Maturing an antibody Fv against a bacterial translation initiation inhibitor

The target, a bacterial protein annotated as a translation initiation inhibitor (the chain may be one domain of it): MKPKSIHTPNAPQAIGPYSQAICFGDLIFTSGSIALQANGEFVQGGIKEQSEQVMQNLQAVLEASGSGLEYVLKTTCFLADMGDFAVFNEIYAKAFGTHKPARSTIAVKSLPKDALVEVEVIATKKVDSSS
The starting antibody Fv, heavy-chain and light-chain variable domains: VH: EVQLQESGPSLVKPSQTLSLTCSVTGDSVSSLRLSWIRKFPGNKLEYMGYINTFGSTLYHPSLKSRISITRDTSKNQHYLQLSSVTTEDTATYYCANPRKNYWGEGTLVTVSA VL: DIVLTQSPATLSVTPGDSVSLSCRASQSISTQLHWYQQKSHESPRLLIKYAKTLQSGIPSRFSGSGSGTDFTLSINSVETEDFGMYFCQQYYEAIYTFGGGTKLEIK

Predicted starting complex, target first:
């Protein structure tokens, strides 16, 4: 079984040598998402607006992969500054609802394009409940 | 090390357009969000707006009809234009990325007949 | 549109005094508040990020506290180099507004 690249026009296009996601069997590995919109524009605003856009992007990529945020197994969250954690965490919690994936959150020296946040996830495909 | 330096006229007549340049060294204008902030004679600061790393802008609502922030990546500069100035626009103008503590030295612009 | 109200507008003190400067937000901004110092004829300097994180190179006599709507910058044992303007700035939503400032001056 070969890995399959995922592409959707509903999330930001790859701007470098990467795919929006890779699927292998039932597992989905997304690229890290920063607050780009599907039209290529970067979101105006701070950590709240950027976190919202990042979660929207991940949802769009996961949907194109036959998955959704409720099927995320692990998140890895990169912040430009840990002082943004409280606001980021609020938006993150809202996006996942009652689902609580495994998570790592770290602060980094910098993120691409002066982004405040970048998130990548590992997810599983939706199970078929043909009952 | 990132350095920001403002330049432009120190005196502008009412109703004219104020034009300022910010020269950037140590990083690219396409890699930094760059803001214009002004300090009025009464020591009040106003965040005027910014241009993000993709060239999109956001402006203070009170200035939206008069302000333009642009950049030239080949010269590594970003620019402020403020049209229809009045004496109320007299201020020291800074280009900055405040969150990263990058500030230009500021340039005083006086609007006077 | 988030308004930051700083008080007092002016604070006259003698070197060695300890002081507290207030910044109040018109709505909750979590911990997304920064403090700047600006001395005469200088550019602003970042003192504290995120309400309480002291920046590298800033003396330990400076400290910040608060969350939500009420924030305080404290200076323990003011030194002559501390006189000048102090501004809070919210970094919760654009446009990243500043408070009106507090002038710290020698008595």
């Amino acid at each position: 079984m070969k890995p399959k690249s995922i592409h959707t026009p509903n999330a930001p296009q790859a701007i470098g040598p990467y795919s929006q996601a890779i699927c292998f069997g039932d597992l989905i590995f997304t690229s890290g998402s920063i607050a780009l919109q599907a039209n290529g524009e970067f979101v105006q605003g701070g950590i709240k607006e950027q976190s919202e856009q990042v979660m929207q992007n991940l949802q769009a990529v996961l949907e194109a992969s036959g998955s959704g945020l409720e099927y995320v197994l692990k998140t890895t969250c990169f912040l430009a500054d840990m002082g943004d954690f409280a606001v980021f965490n609020e938006i993150y919690a809202k996006a996942f609802g009652t689902h609580k994936p495994a998570r790592s959150t770290i602060a980094v020296k910098s993120l691409p394009k002066d982004a405040l946040v970048e998130v990548e996830v590992i997810a599983t495909k939706k199970v078929d409940s043909s009952s | 090390e990132v350095q920001l330096q403002e330049s432009g006229p120190s005196l502008v007549k009412p109703s004219q357009t104020l034009s300022l340049t910010c020269s950037v060294t140590g990083d690219s204008v396409s890699s930094l969000r760059l803001s214009w902030i002004r300090k009025f004679p009464g020591n009040k600061l106003e965040y005027m707006g910014y241009i993000n790393t993709f060239g999109s802008t956001l402006y203070h609502p009170s200035l939206k009809s008069r302000i333009s922030i642009t950049r030239d990546t080949s010269k590594n500069q970003h620019y402020l234009q403020l049209s229809s100035v009045t004496t109320e626009d007299t201020a020291t103008y800074y280009c900055a990325n405040p969150r990263k503590n990058y500030w230009g030295e500021g340039t005083l612009v006086t609007v006077s007949a | 549109d988030i308004v930051l109200t700083q008080s007092p507008a002016t604070l006259s003190v003698t070197p060695g005094d300890s002081v507290s400067l207030s910044c109040r937000a018109s709505q909750s901004i979590s911990t997304q508040l920064h403090w700047y110092q600006q001395k005469s004829h200088e550019s602003p300097r970042l003192l504290i990020k995120y309400a309480k994180t002291l920046q590298s190179g800033i003396p330990s006599r400076f400290s910040g506290s608060g969350s939500g709507t009420d924030f305080t910058l404290s200076i323990n044992s003011v030194e002559t180099e501390d006189f000048g303007m102090y501004f809070c700035q919210q970094y919760y939503e654009a446009i990243y507004t500043f408070g009106g400032g507090t002038k710290l001056e020698i008595k």

Residues are numbered sequentially along each chain shown, not by an antibody scheme. Everything said here about binding, structures and outcomes alike, comes from computer prediction and not from measurement.

The modelled site combines loops and helix surface on the target. Acidic residues (Asp81, Asp84, Asp114) lie among lysines (Lys48, Lys113), the polar Gln44, glycines, and a few greasy side chains such as Leu36, Phe42 and Val87. In the starting model, the second heavy-chain loop covers Gln44, Phe42 and Lys113, while heavy-chain Lys100 forms a salt bridge with Asp114. The light chain faces the helices: Gln32 and Tyr50 hydrogen-bond to Asp84, Lys49 pairs with Asp81, and Tyr92 lies against Lys48 and Val87. Each trial below changes the current lead, which at first is the starting design.

Trial 1 is light-chain Y50S. Here the mutation is predicted to lower binding by a large margin, and the current lead stays. In the lead, Tyr50 lies against target Asp81, Gly83 and Asp84 and hydrogen-bonds to Asp84. With Ser50 the model settles on no reliable placement, so no new contacts can be read. Serine probably is too small to replace the broad aromatic surface.

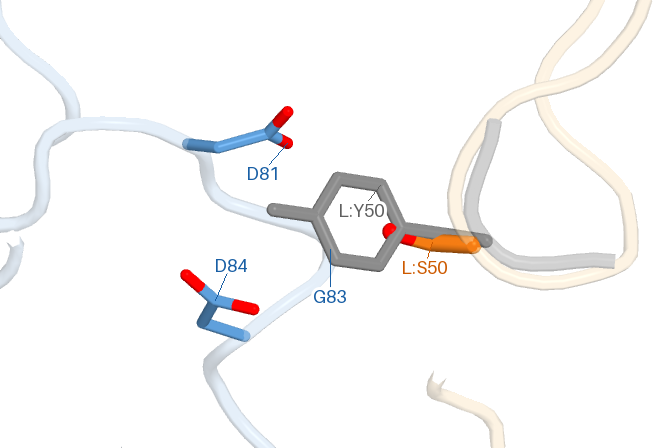
Light-chain Y50S near target Asp81, Gly83 and Asp84, with the old side chain gray, the new one orange and the target's residues blue. In every panel, a dashed line is a polar contact in that particular model; some don't hold up in repeat predictions, and the text doesn't count them.

Trial 2 is heavy-chain N97I/K100V, in the third heavy-chain loop. The variant is scored computationally, and the verdict is detrimental; the lead is unchanged. Lys100 loses its salt bridge with target Asp114, and Asn97 its marginal contact there. Heavy-chain Arg33 picks up a salt bridge with Asp114, which evidently does not compensate in the prediction. Placing two greasy side chains near an acid is a likely reason, though the pair cannot be separated.

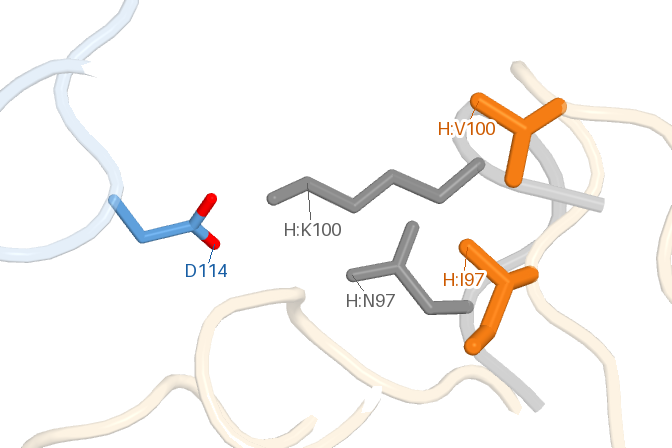
Heavy-chain N97I and K100V near target Asp114.

Trial 3 is heavy-chain S56Q, in the second heavy-chain loop. After the mutation, the binder is predicted to hold on to the target more tightly than the current lead does, so Gln56 is carried forward. Ser56 only grazes target Glu41 and Gln44. Gln56 lies against Phe42 and hydrogen-bonds to its backbone, presumably because the longer amide side chain can reach it.

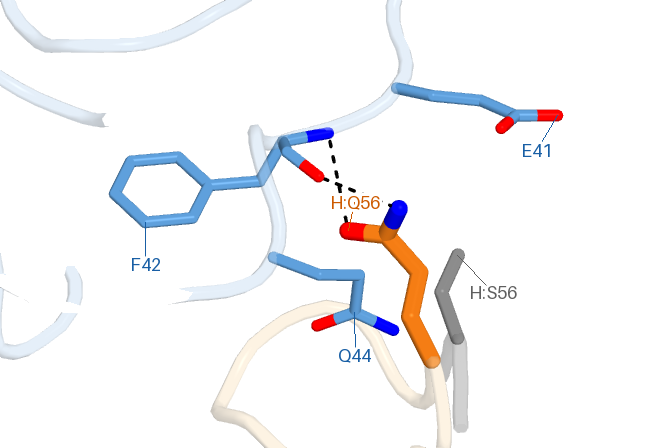
Heavy-chain S56Q near target Glu41, Phe42 and Gln44.

Trial 4 is heavy-chain T53Q. Here the mutation is predicted to lower binding, and Thr53 stays. Gln53 keeps the hydrogen bond to the backbone of target Lys113 and the packing on that residue, and adds contact with Asp114. Heavy-chain Asn52, however, loses its hydrogen bond to Gln44. The contacts at position 53 itself do not explain the decline; the larger side chain may disturb its neighbor.

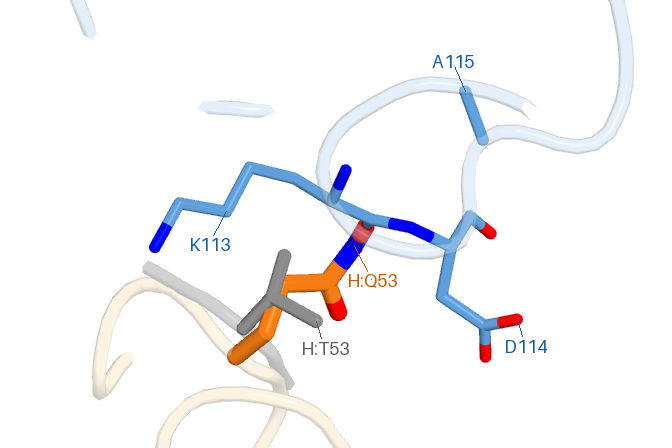
Heavy-chain T53Q near target Lys113, Asp114 and Ala115.

Trial 5 is heavy-chain L32H/light-chain Y50A. The computed verdict on this variant is detrimental, and neither mutation is kept. His32 merely grazes target Asp114. Ala50 retains contact with Gly83 but gives up Asp81 and the hydrogen bond to Asp84. On the heavy chain, Tyr50 no longer packs on Gln44, Asn52 loses its hydrogen bond to Gln44, and Arg99 switches its salt bridge from Asp84 to Asp114. The shrunken light-chain side chain is a plausible contributor, but the pair leaves the cause open.

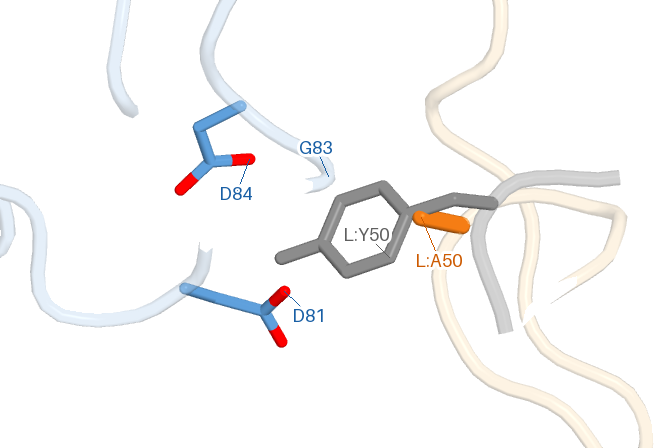
Light-chain Y50A near target Asp81, Gly83 and Asp84.

Trial 6 is heavy-chain T57V/light-chain K49R/Y50V/A94G. After these four mutations, the binder is predicted to hold on to the target far more loosely than the current lead does, and all are dropped. In the lead, Thr57 hydrogen-bonds to Gln44 through its backbone, Lys49 pairs with Asp81, Tyr50 covers Asp81, Gly83 and Asp84, and Ala94 grazes Gly45. The variant's placement is too uncertain to compare contacts. Losing the tyrosine's aromatic and polar character may contribute, but no single mutation can be blamed.

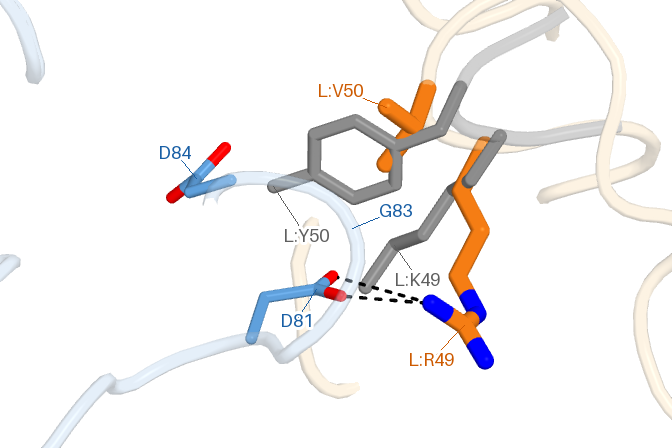
Light-chain Y50V and K49R near target Asp81, Gly83 and Asp84.

Trial 7 is heavy-chain L32R/F54M/light-chain T31N/Y92F. Here the combination is predicted to raise binding, and all four mutations enter the lead. Arg32 comes near target Asp114, and Met54 keeps the packing of Phe54 on Leu36, Phe42 and Lys113. Asn31 gains a hydrogen bond to the backbone of Gly83, while Phe92 stays on Lys48 but leaves Val87. The hydrogen bond from heavy-chain Asn52 to Gln44 and the salt bridge from Lys100 to Asp114 disappear. The added polar contact at Gly83 may help, but the gain belongs to the set.

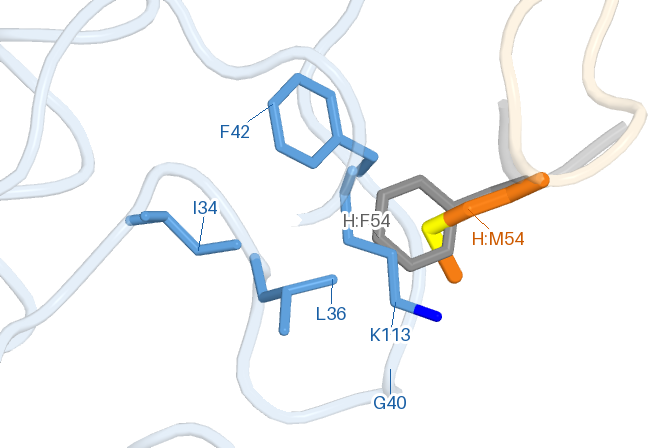
Heavy-chain F54M near target Ile34, Leu36, Gly40, Phe42 and Lys113.

Trial 8 is heavy-chain Q56N. The variant's computed verdict is detrimental, and Gln56 remains. Gln56 packs on target Glu41 and Phe42 and hydrogen-bonds to the backbone of Phe42; Asn56 only brushes both residues. The two side chains carry the same amide, so the shorter length of asparagine is the likely problem.

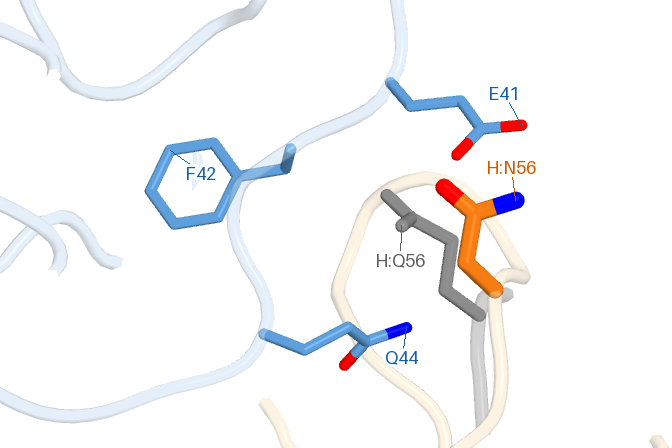
Heavy-chain Q56N near target Glu41, Phe42 and Gln44.

Trial 9 is light-chain F92Y/I95P. After these mutations, the binder is predicted to hold on to the target about as tightly as the current lead does, and the lead is kept. Tyr92 touches both Lys48 and Val87, whereas Phe92 touches only Lys48. Position 95 has no steady target contact either way, and light-chain Tyr96 loses a hydrogen bond to the backbone of Gly45. The gain and the loss may offset each other.

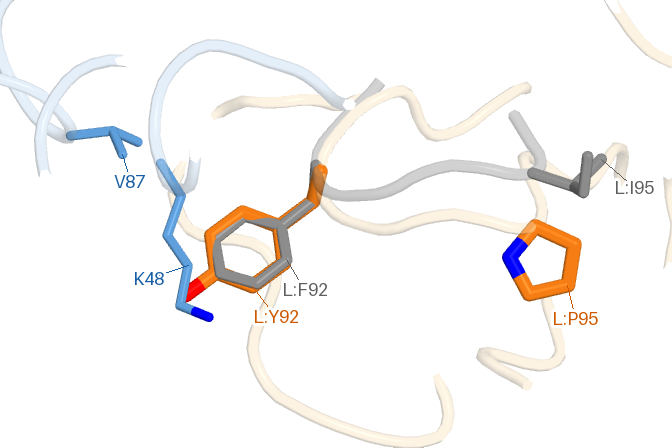
Light-chain F92Y and I95P near target Lys48 and Val87.

Trial 10 is light-chain F92Y/E93K. Here the pair is predicted to keep binding steady, and the lead does not change. Tyr92 packs on target Lys48 as Phe92 does. Glu93 sits near Glu49, a like charge, and Lys93 replaces that with an opposite charge but makes only slight contact. So weak a contact probably leaves little to gain.

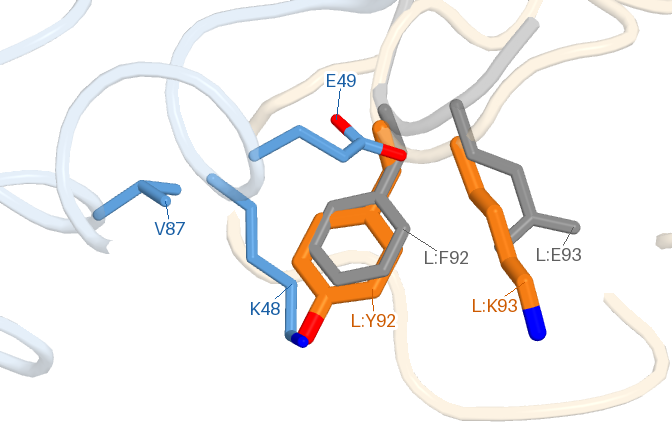
Light-chain F92Y and E93K near target Lys48, Glu49 and Val87.

Trial 11 is heavy-chain N52L. The variant's verdict, again by prediction, is detrimental, and Asn52 stays. Asn52 only grazes target Phe42 and Gln44, while Leu52 packs on Gln44. In exchange, heavy-chain Tyr50 loses both its hydrogen bond to Gln44 and its packing there, and Arg33 loses a backbone hydrogen bond to Asp114. A greasy side chain seems a poor trade beside the polar Gln44.

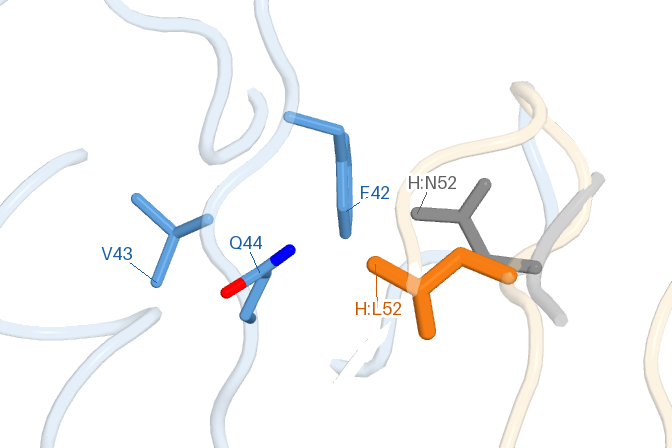
Heavy-chain N52L near target Phe42, Val43 and Gln44.

Trial 12 is heavy-chain L34W. After the mutation, the binder is predicted to hold on to the target more tightly than the current lead does, and Trp34 is carried forward. Neither Leu34 nor Trp34 touches the target steadily. Elsewhere, heavy-chain Arg33 gains a hydrogen bond to the backbone of Gly45, light-chain Phe92 reaches Val87, and Glu93 no longer crowds Glu49. The larger aromatic ring may act indirectly, by supporting the loops around it.

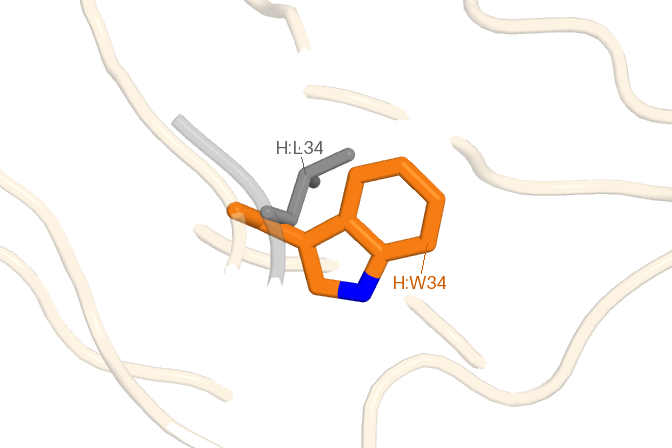
Heavy-chain L34W, with no target residue close enough to be drawn.

Trial 13 is heavy-chain S31N. Here the mutation is predicted to keep binding steady, and Ser31 remains. Both side chains only graze target Asp114. Exchanging one small, uncharged polar residue for another probably changes little.

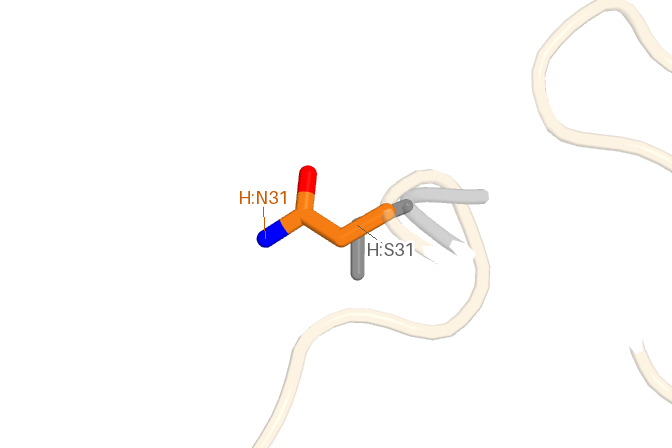
Heavy-chain S31N, with no target residue close enough to be drawn.

Trial 14 is light-chain Y91R/I95P. The computed verdict on this variant is beneficial, and both mutations join the lead. Neither position touches the target steadily before or after. Heavy-chain Arg99 moves its salt bridge from Asp84 to Asp114, while light-chain Phe92 loses Lys48 and Tyr96 loses a hydrogen bond to the backbone of Gly46. These contacts do not clearly account for the gain.

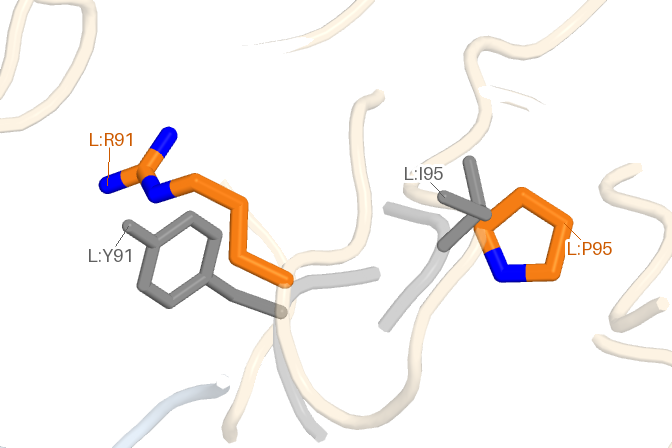
Light-chain Y91R and I95P, with no target residue close enough to be drawn.

The trial 14 variant is the best overall, predicted to bind far better than the starting design, with a confidently modelled interface. It carries heavy-chain L32R/L34W/F54M/S56Q and light-chain T31N/Y91R/Y92F/I95P: VH: EVQLQESGPSLVKPSQTLSLTCSVTGDSVSSRRWSWIRKFPGNKLEYMGYINTMGQTLYHPSLKSRISITRDTSKNQHYLQLSSVTTEDTATYYCANPRKNYWGEGTLVTVSA VL: DIVLTQSPATLSVTPGDSVSLSCRASQSISNQLHWYQQKSHESPRLLIKYAKTLQSGIPSRFSGSGSGTDFTLSINSVETEDFGMYFCQQRFEAPYTFGGGTKLEIK

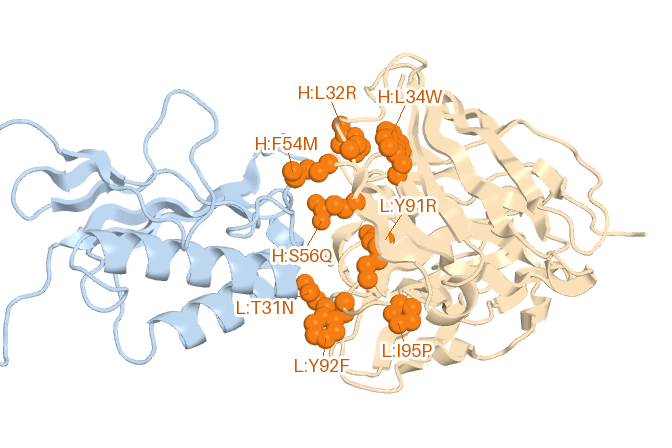
The whole complex, target pale blue and binder pale orange, with the side chains that differ from the starting design as orange spheres.

For this target, the predictions favor a binder that covers the Phe42–Gln44 loop with its second heavy-chain loop and the Asp81–Asp84 region with its light chain. Heavy-chain position 56 calls for glutamine: serine and asparagine both fare worse, apparently for want of reach. Position 52 should stay polar, since leucine costs contacts at Gln44, and position 53 does better with threonine than with glutamine.

On the light chain, position 50 calls for tyrosine. Serine alone is predicted to be far worse, and alanine and valine appear only in combinations that lose. Position 92 accepts phenylalanine or tyrosine with little apparent difference, judging from paired changes. Asparagine at position 31 looks useful for its bond to Gly83, though it was never tested alone.

Asp114 suits positive charge. In the final model heavy-chain Arg99 pairs with it and Arg32 packs on it, but the same Arg99 pairing also appears in a losing variant, so it is no guarantee. Greasy replacements at heavy-chain positions 97 and 100 are best avoided, at least together. Finally, heavy-chain Trp34 shows that a residue without target contact can still matter in the predictions, so positions behind the interface deserve trials too.